# A nanobody against a DUF5678 protein, one mutation at a time

Our starting design was a nanobody of 113 residues, lying with all three CDR loops and part of its framework against a DUF5678 domain-containing protein from Candidatus Dojkabacteria.

The starting nanobody: DVQLVESGGGLVQPGGSLRLSCAASESILSIRIIAWYRQGPGEQRELVAVIYKDGSAGYADSVKGRFTISRDNAKNMVYLLMSNLRPEDTAVYYCNRIFGGPWGQGTQVTVSS

The target: MYHAIILENSLTDPDSFLEEYVPFAIKHLTDSGWIVQGVEVKDSEIDAFTAALQEQMQQGPWYNHMYNESGELTIVFKDRIYRVETPDDIMPVWEYAKELNIPEEQLQFEPASFEEEEEFFTNGSAD

Co-folded model of the target and the binder:
């Protein structure tokens, strides 16, 4: 089972893309007015979901991410996908995000695990 | 709401060592990935090292073999042991979750002969 953390504002048509998924959580980011959804994706569907997600992303400095129970972390940019299987694998992700000029406050792969979800999503809808 | 506070910086000669500390206000057991970053004068902040809850660690190429990150979940502490320091390691060092909240004040490391 994967949990995908989707920034609606990164998508060309978020309503259409997310229509078939029931979010397990939603958070409004107060400063930007952006909306983050958490959606559950079966292991058998994750590759198709990832490809569809990347296709729906706007061109520009956007990313989305997903993780599973074993701790596999995937970062999805419009033009690249990074699979973080070992701790060293996250270093190239950070470097690429800097090349795209993604602001540091957006380089927050929160949550990065199922344990972190409660803190992130229950920190108030205004957060 | 976990706060992370950096300490242990200072002035050191090239080839020297320092140990930085990152103290958490609450348990870090639920935090999967904690990282050390640094920012040199006029530069963007860069990721230096990461430590996972299970103790596995990753490093930027520029510090691999010289720096060691470690994590004491029972004491809510993360450490960065810096050895064989070079002038290019001069920076303000920050610890944060890999999905960080607000940055702390950091701790200054200056490597100068």
């Amino acid at each position: 089972m994967y949990h995908a953390i989707i920034l609606e504002n990164s998508l060309t048509d978020p309503d259409s893309f997310l229509e078939e998924y029931v979010p397990f959580a939603i958070k409004h980011l107060t400063d930007s007015g952006w909306i983050v959804q958490g959606v559950e994706v079966k292991d058998s569907e994750i590759d198709a979901f990832t490809a569809a997600l990347q296709e729906q992303m706007q061109q520009g400095p956007w990313y989305n991410h997903m993780y599973n129970e074993s701790g596999e972390l995937t970062i999805v940019f419009k033009d690249r996908i990074y699979r973080v299987e070992t701790p060293d694998d996250i270093m190239p992700v950070w470097e690429y995000a800097k090349e795209l000029n993604i602001p540091e406050e957006q380089l927050q792969f929160e949550p990065a695990s199922f344990e972190e979800e409660e803190e992130f999503f229950t920190n108030g809808s205004a957060d | 709401d976990v706060q992370l506070v950096e300490s242990g910086g200072g002035l050191v000669q090239p080839g020297g060592s320092l140990r930085l500390s990152c103290a958490a206000s609450e348990s870090i057991l639920s935090i999967r990935i904690i990282a050390w970053y640094r920012q040199g004068p006029g530069e963007q902040r860069e990721l230096v090292a990461v430590i996972y809850k299970d103790g596995s660690a990753g490093y930027a190429d520029s510090v691999k073999g010289r720096f060691t990150i470690s994590r004491d979940n029972a004491k809510n502490m993360v450490y960065l042991l810096m050895s064989n320091l070079r002038p290019e390691d001069t920076a303000v060092y920050y610890c944060n979750r890999i999905f960080g909240g607000p940055w702390g004040q950091g701790t200054q490391v200056t490597v100068s002969s």

Both the structures and the binding effects here are model predictions, and experiments might show something different. Residues are numbered sequentially along each chain, not by an antibody convention.

Let's walk across the interface. The nanobody's Y37, L47, V50, Y52, I98 and F99 covered a largely hydrophobic patch made of the target's P87, I90, M91, W94 and F109. Around it, binder residues R45, K64 and R97 formed salt bridges with target E104, D88 and E119, respectively, while R32 in CDR1 hydrogen-bonded to the target's backbone.

## Round 1: Y59L

We began in CDR2, putting leucine in place of Y59, whose backbone hydrogen-bonded to target D88. What Y59L did to predicted binding, relative to the starting design, was essentially nothing, so the start remained the running best. L59 made the same hydrogen bond. A contact made through the backbone can survive a change of side chain, which probably explains the tolerance.

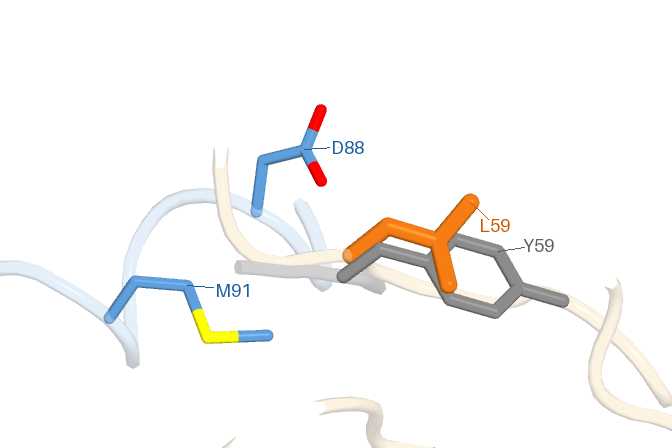
Y59L beside target D88 and M91, with the old side chain in gray, the new one in orange and target residues in blue. Dashes in these pictures mark polar contacts in a single prediction; some don't hold up in repeat predictions, and the text doesn't count them.

## Round 2: V50L

V50, also in CDR2, nestled against target P87, I90 and M91, and leucine lengthened it by one carbon. The V50L variant was set against the running best, and its predicted binding was far inferior. The model could not place this nanobody on the target reliably, so we had no new contacts to examine. Since both residues are hydrophobic, size or shape was the likely problem.

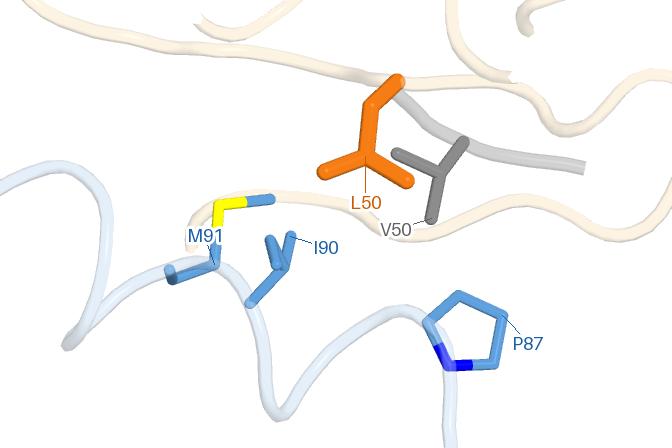
V50L with target P87, I90 and M91.

## Round 3: S56W

Next, CDR2's small S56, which only grazed target P87, became tryptophan. Our model estimated that S56W greatly diminished binding. No dependable arrangement of the complex emerged. The indole ring may have been too bulky here, as a light contact need not mean there is room to spare.

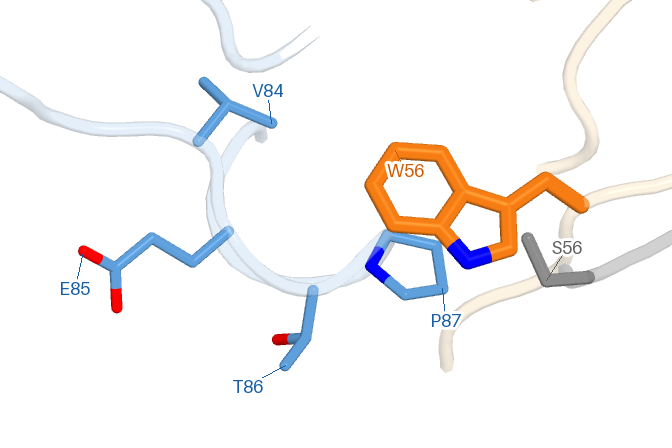
S56W with target V84, E85, T86 and P87.

## Round 4: R32Y

This mutation put tyrosine at R32 in CDR1. The arginine lay along target G71, A112 and S113 and hydrogen-bonded to the backbones of G71 and A112, while its own backbone bonded to target E116. Upon R32Y, the complex was predicted to form less readily. Y32 rested against target E116 and hydrogen-bonded to E119, but the original bonds were gone. Apparently the new contacts could not replace arginine's long reach to the target's backbone.

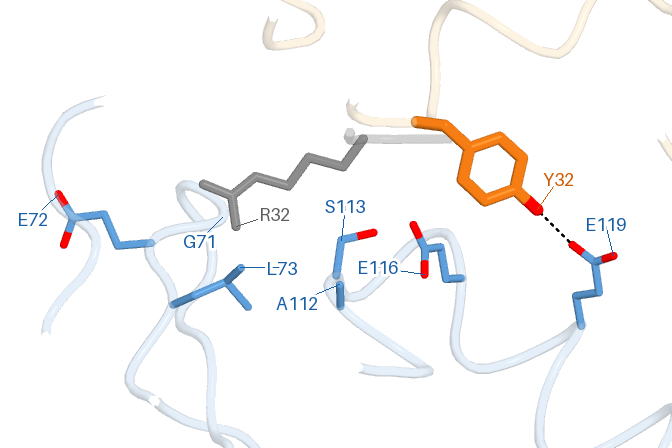
R32Y among target G71, E72, L73, A112, S113, E116 and E119.

## Round 5: I31R

The neighboring I31, in faint contact with target E116, was changed to arginine. On this prediction, I31R would make binding much weaker. The model found no trustworthy placement, leaving the cause open. A positive charge near glutamates sounds attractive, but the isoleucine may have supported the shape of CDR1 in a way that a long, charged side chain could not.

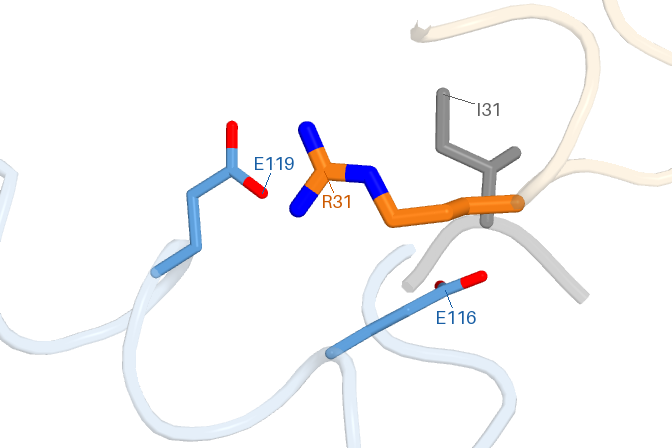
I31R with target E116 and E119.

## Round 6: R97N

In CDR3, asparagine replaced R97, the salt-bridge partner of target E119. What R97N did to predicted binding was reduce it sharply. Again the modelled complex was too uncertain to read. Asparagine is short and neutral, so a reasonable inference is that this acidic part of the target called for arginine's charge, its length, or both.

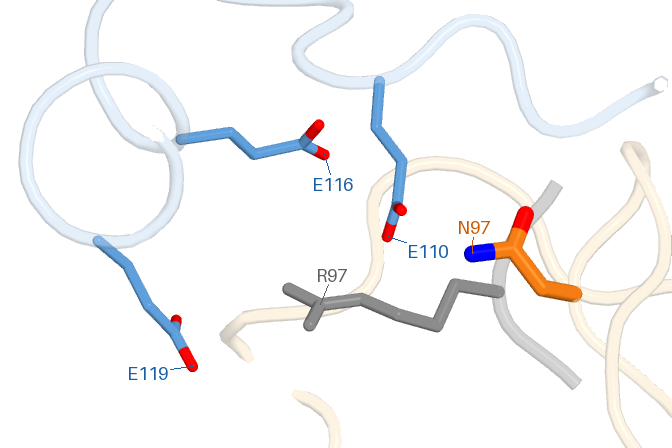
R97N with target E110, E116 and E119.

## Round 7: S30Y

Back in CDR1, S30 just brushed target E116, and it became tyrosine. When the S30Y variant was set against the running best, its computed binding was superior. It became the new running best, and the mutation was carried forward.

Y30 lay against target E116 and E119, and the binder's R97 gained a salt bridge to E116. The larger side chain may have helped by covering surface that serine could hardly reach, although this round could not tell us which contact mattered.

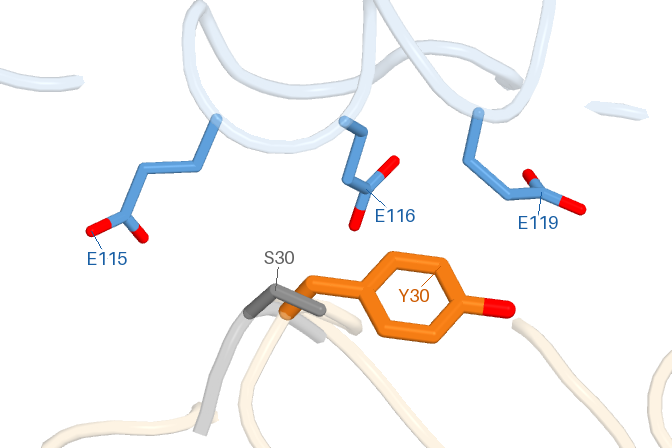
S30Y with target E115, E116 and E119.

## Round 8: Y52G

The ring of CDR2's Y52 sat against target P87, and glycine removed the side chain altogether. Our model estimated that Y52G diminished binding severely. G52 scarcely reached P87, although binder S56 now leaned on it. Over in CDR1, Y30 lost target E119, and R32 lost its contact with S113 and its backbone bond to E116. Aromatic rings pair well with proline, and this one probably helped seat the wider interface.

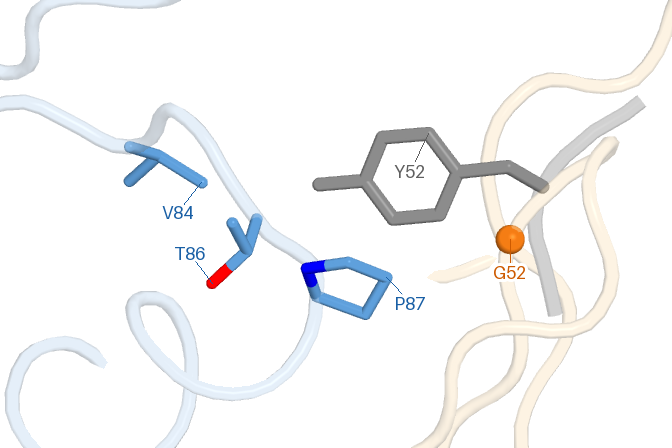
Y52G with target V84, T86 and P87.

## Round 9: G101T

G101 in CDR3, which skimmed target Q108, was replaced by threonine. Upon G101T, the complex was expected to form about as readily as before, and glycine stayed. T101 did settle against target E105. Apparently there was room for a small neutral side chain, but little to gain from the added contact.

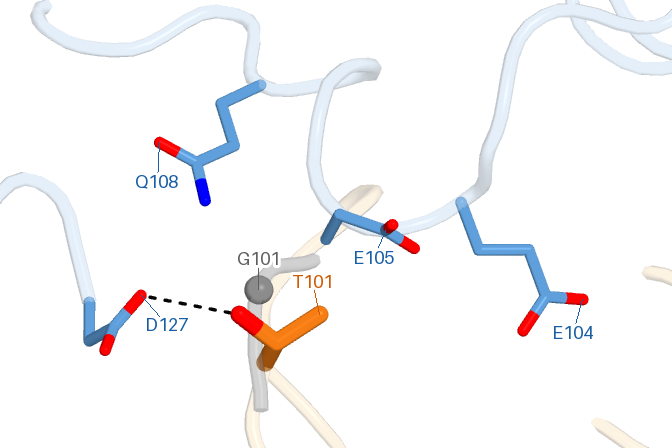
G101T with target E104, E105, Q108 and D127.

## Round 10: Y30L

Here leucine replaced the binder's Y30, which had been lying against target E116 and E119. On this prediction, Y30L would leave binding about the same, so the running best kept its tyrosine.

L30 made only glancing contact with target E115 and E116, and the bridge from binder R97 to E116 disappeared. That should make us cautious about round 7. The contacts gained there could be lost at little predicted cost, so they did not fully explain tyrosine's advantage over serine. Perhaps a larger, more hydrophobic residue simply suited the loop.

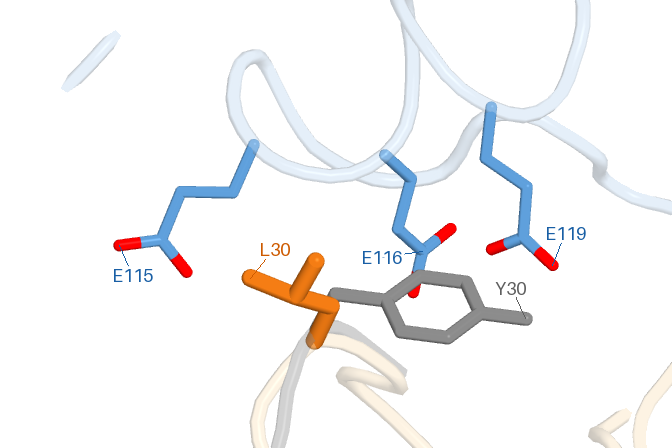
Y30L with target E115, E116 and E119.

## Round 11: I31V

The binder's I31, still at the fringe of target E116, was shortened to valine. What I31V did to modelled binding was next to nothing, and isoleucine was retained. V31 met E116 just as lightly. Valine shares isoleucine's branched, hydrophobic character, which may be why it was tolerated where arginine was not.

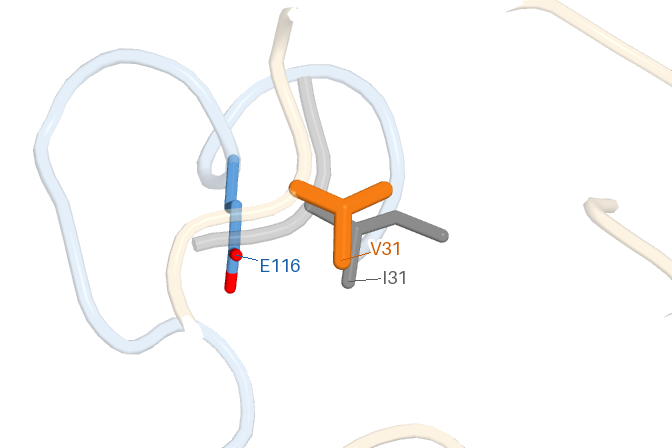
I31V beside target E116.

## Round 12: R97I

In the running best, R97 lay against target E110 and formed salt bridges with E110, E116 and E119. We exchanged it for isoleucine. Set against the running best, the R97I variant was far inferior in predicted binding.

I97 merely grazed target Q108. Binder R32 picked up a salt bridge with E116 but let go of target G71, and binder Y30 lost E119. A hydrocarbon side chain cannot balance clustered carboxylates, and the rearranged R32 seemingly could not compensate.

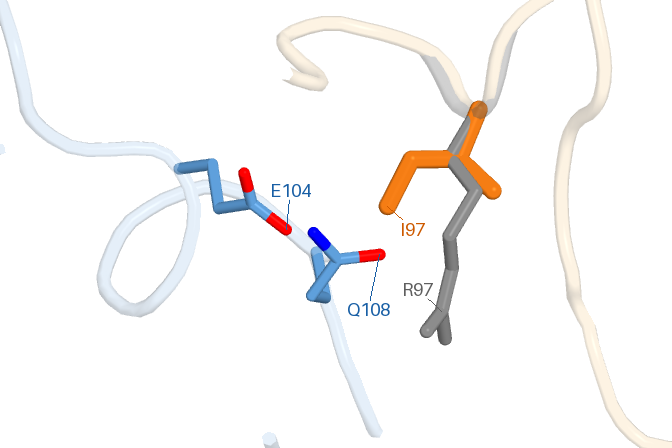
R97I with target E104 and Q108, the old binder superimposed on the new pose.

## Round 13: R97Y

The same arginine, bridging target E110, E116 and E119, was then changed to tyrosine. Our model estimated that R97Y diminished binding by a wide margin. Y97 hardly reached target Q108, and the binder's Y30 and R32 changed contacts just as they had with isoleucine. Polar, aliphatic and aromatic replacements had now all fared badly, pointing to arginine's positive charge on a long side chain as the likely requirement.

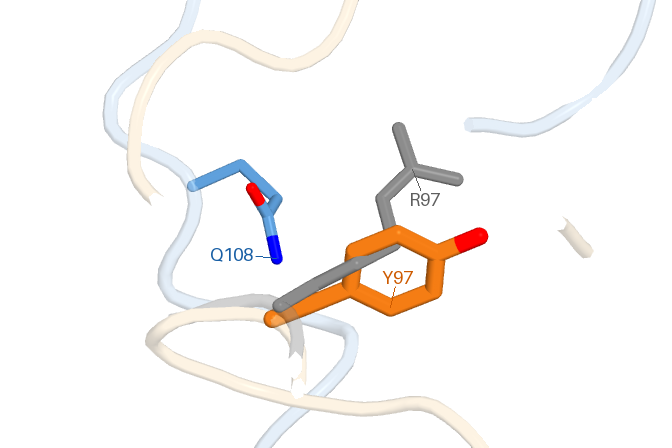
R97Y with target Q108, the old binder overlaid on the new pose.

## Round 14: G101D

We returned to the binder's G101, lightly touching target Q108, and substituted aspartate. Upon G101D, the modelled complex formed less readily. D101 pressed against target E105, and the backbone hydrogen bond from binder R45 to target W94 was lost. Threonine had met the same glutamate without penalty, so repulsion between negative charges is a plausible reason.

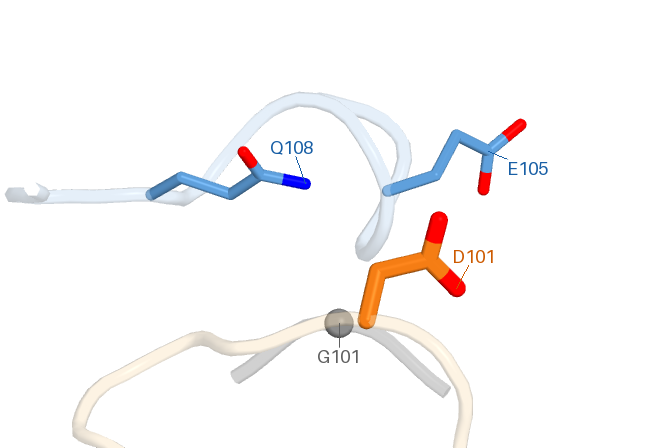
G101D with target E105 and Q108.

## Round 15: V50Y

Tyrosine now took the place of the binder's V50, which was tucked against target P87, I90 and M91. On this prediction, V50Y would make binding far weaker.

Y50 kept only P87, and the nanobody shifted on the target. Its I33 gained contact with P87, but its R32 lost S113 and the hydrogen bonds to A112 and E116. The binder's acidic D1 and E26 also ended up near target E110 and E119, respectively. Together with V50L, this suggested a space that fitted valine and little more.

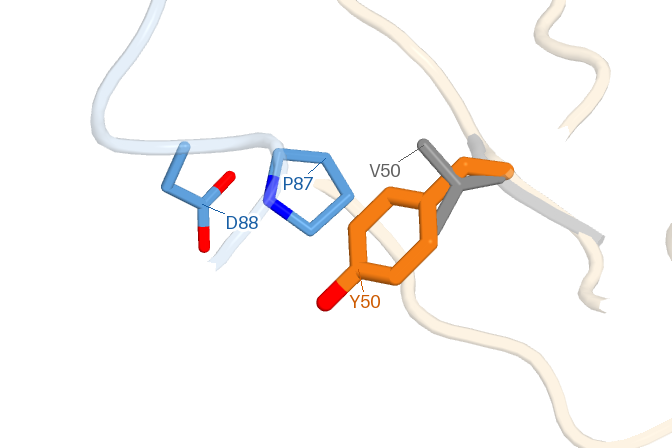
V50Y with target P87 and D88, the old binder aligned to the new pose.

## Round 16: Y52F

This mutation removed just the hydroxyl from the binder's Y52, whose ring rested on target P87. What Y52F did to predicted binding was improve it, and it joined S30Y in a new running best.

F52 contacted target T86 and I90 as well as P87, and binder S56 closed onto P87. There were losses too: the binder's R45 gave up its backbone bond to W94, its V50 parted from M91, and its K64 no longer bridged to D88. A snugger fit of the less polar ring against the hydrophobic patch presumably outweighed them.

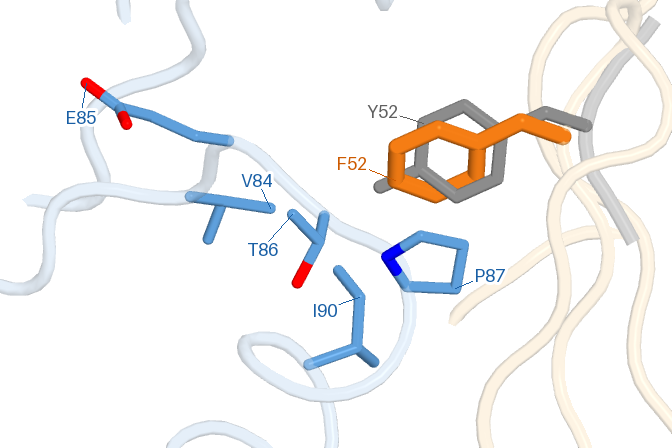
Y52F with target V84, E85, T86, P87 and I90.

## Round 17: F52V

That phenylalanine, spanning target T86, P87 and I90, was next cut down to valine. Compared with the running best, the F52V variant showed inferior computed binding. V52 reached only P87. Binder I33 met target I90, and the V50 contact with M91 and the K64 bridge to D88 returned, while binder R97 lay less closely against E110. Hydrophobicity alone seemed insufficient, and as with glycine, the missing ring was the likely cost.

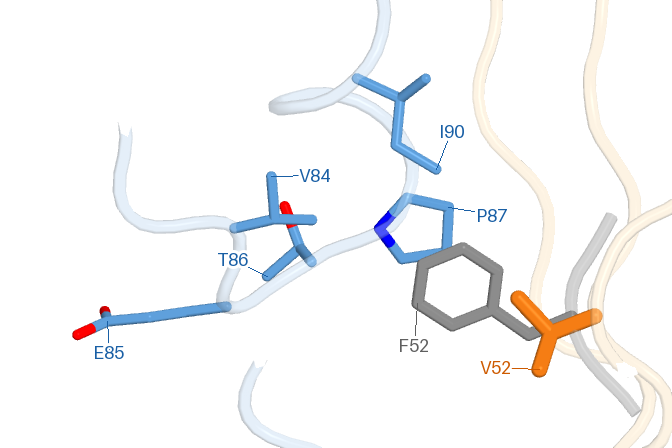
F52V with target V84, E85, T86, P87 and I90.

## Round 18: G58N

In CDR2, G58 sat at the edge of contact with target P87, D88 and M91, and it became asparagine. Our model estimated that G58N diminished binding, so glycine remained. N58 lay against P87 and D88 and hydrogen-bonded to D88. However, binder Y59 lost its backbone bond to that aspartate, and binder R32 lost target S113. The added side chain may have disturbed a close approach that glycine allowed.

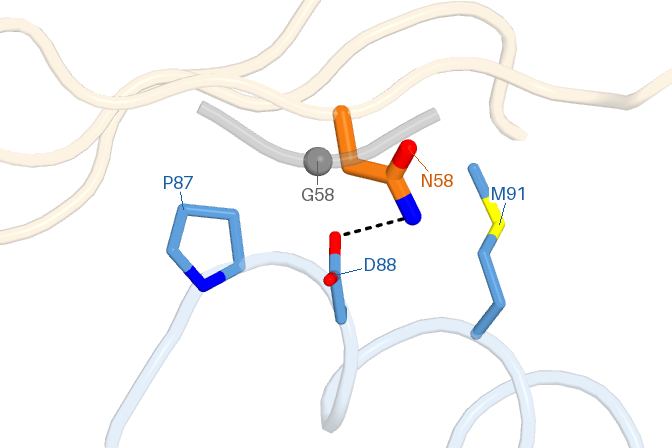
G58N with target P87, D88 and M91.

## The design carrying S30Y and Y52F

The best design overall differed from the start by S30Y and Y52F. Its predicted binding was far better than that of the starting nanobody, and its interface was modelled with confidence.

Its sequence: DVQLVESGGGLVQPGGSLRLSCAASESILYIRIIAWYRQGPGEQRELVAVIFKDGSAGYADSVKGRFTISRDNAKNMVYLLMSNLRPEDTAVYYCNRIFGGPWGQGTQVTVSS

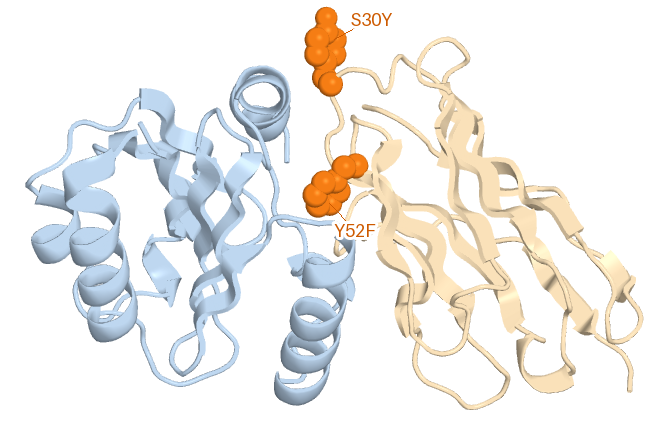
The whole final complex, with the target in pale blue, the binder in pale orange and the side chains changed by S30Y and Y52F as orange spheres.

## What this target wants from a binder

So what should we take away? The predictions favored a closely fitted hydrophobic surface over target P87 and I90, with a compact valine at binder position 50 and an aromatic ring at 52, where phenylalanine did best. The binder's Y37, L47, I98 and F99 covered more of that patch, out to target W94 and F109, while its R45 and W103 held target E104. None of those six was mutated, so their importance rests on the modelled structure alone.

On the acidic side, the predictions favored arginine at binder position 97, facing target E110, E116 and E119, and at 32, reaching the backbone of target G71 and A112. Nearby in CDR1, tyrosine outdid serine at 30, with leucine about as good, and isoleucine or valine suited 31. Leucine at binder position 59 and threonine at 101 made little difference.

The predictions went against enlarging the binder's V50, removing the ring at 52, or replacing R32 or R97 with the neutral residues tried. They also disfavored tryptophan at 56, asparagine at 58, arginine at 31, and a negative charge at 101 beside target E105. Overall, they favored keeping the well-placed arginines and matching each hydrophobic side chain to the space available.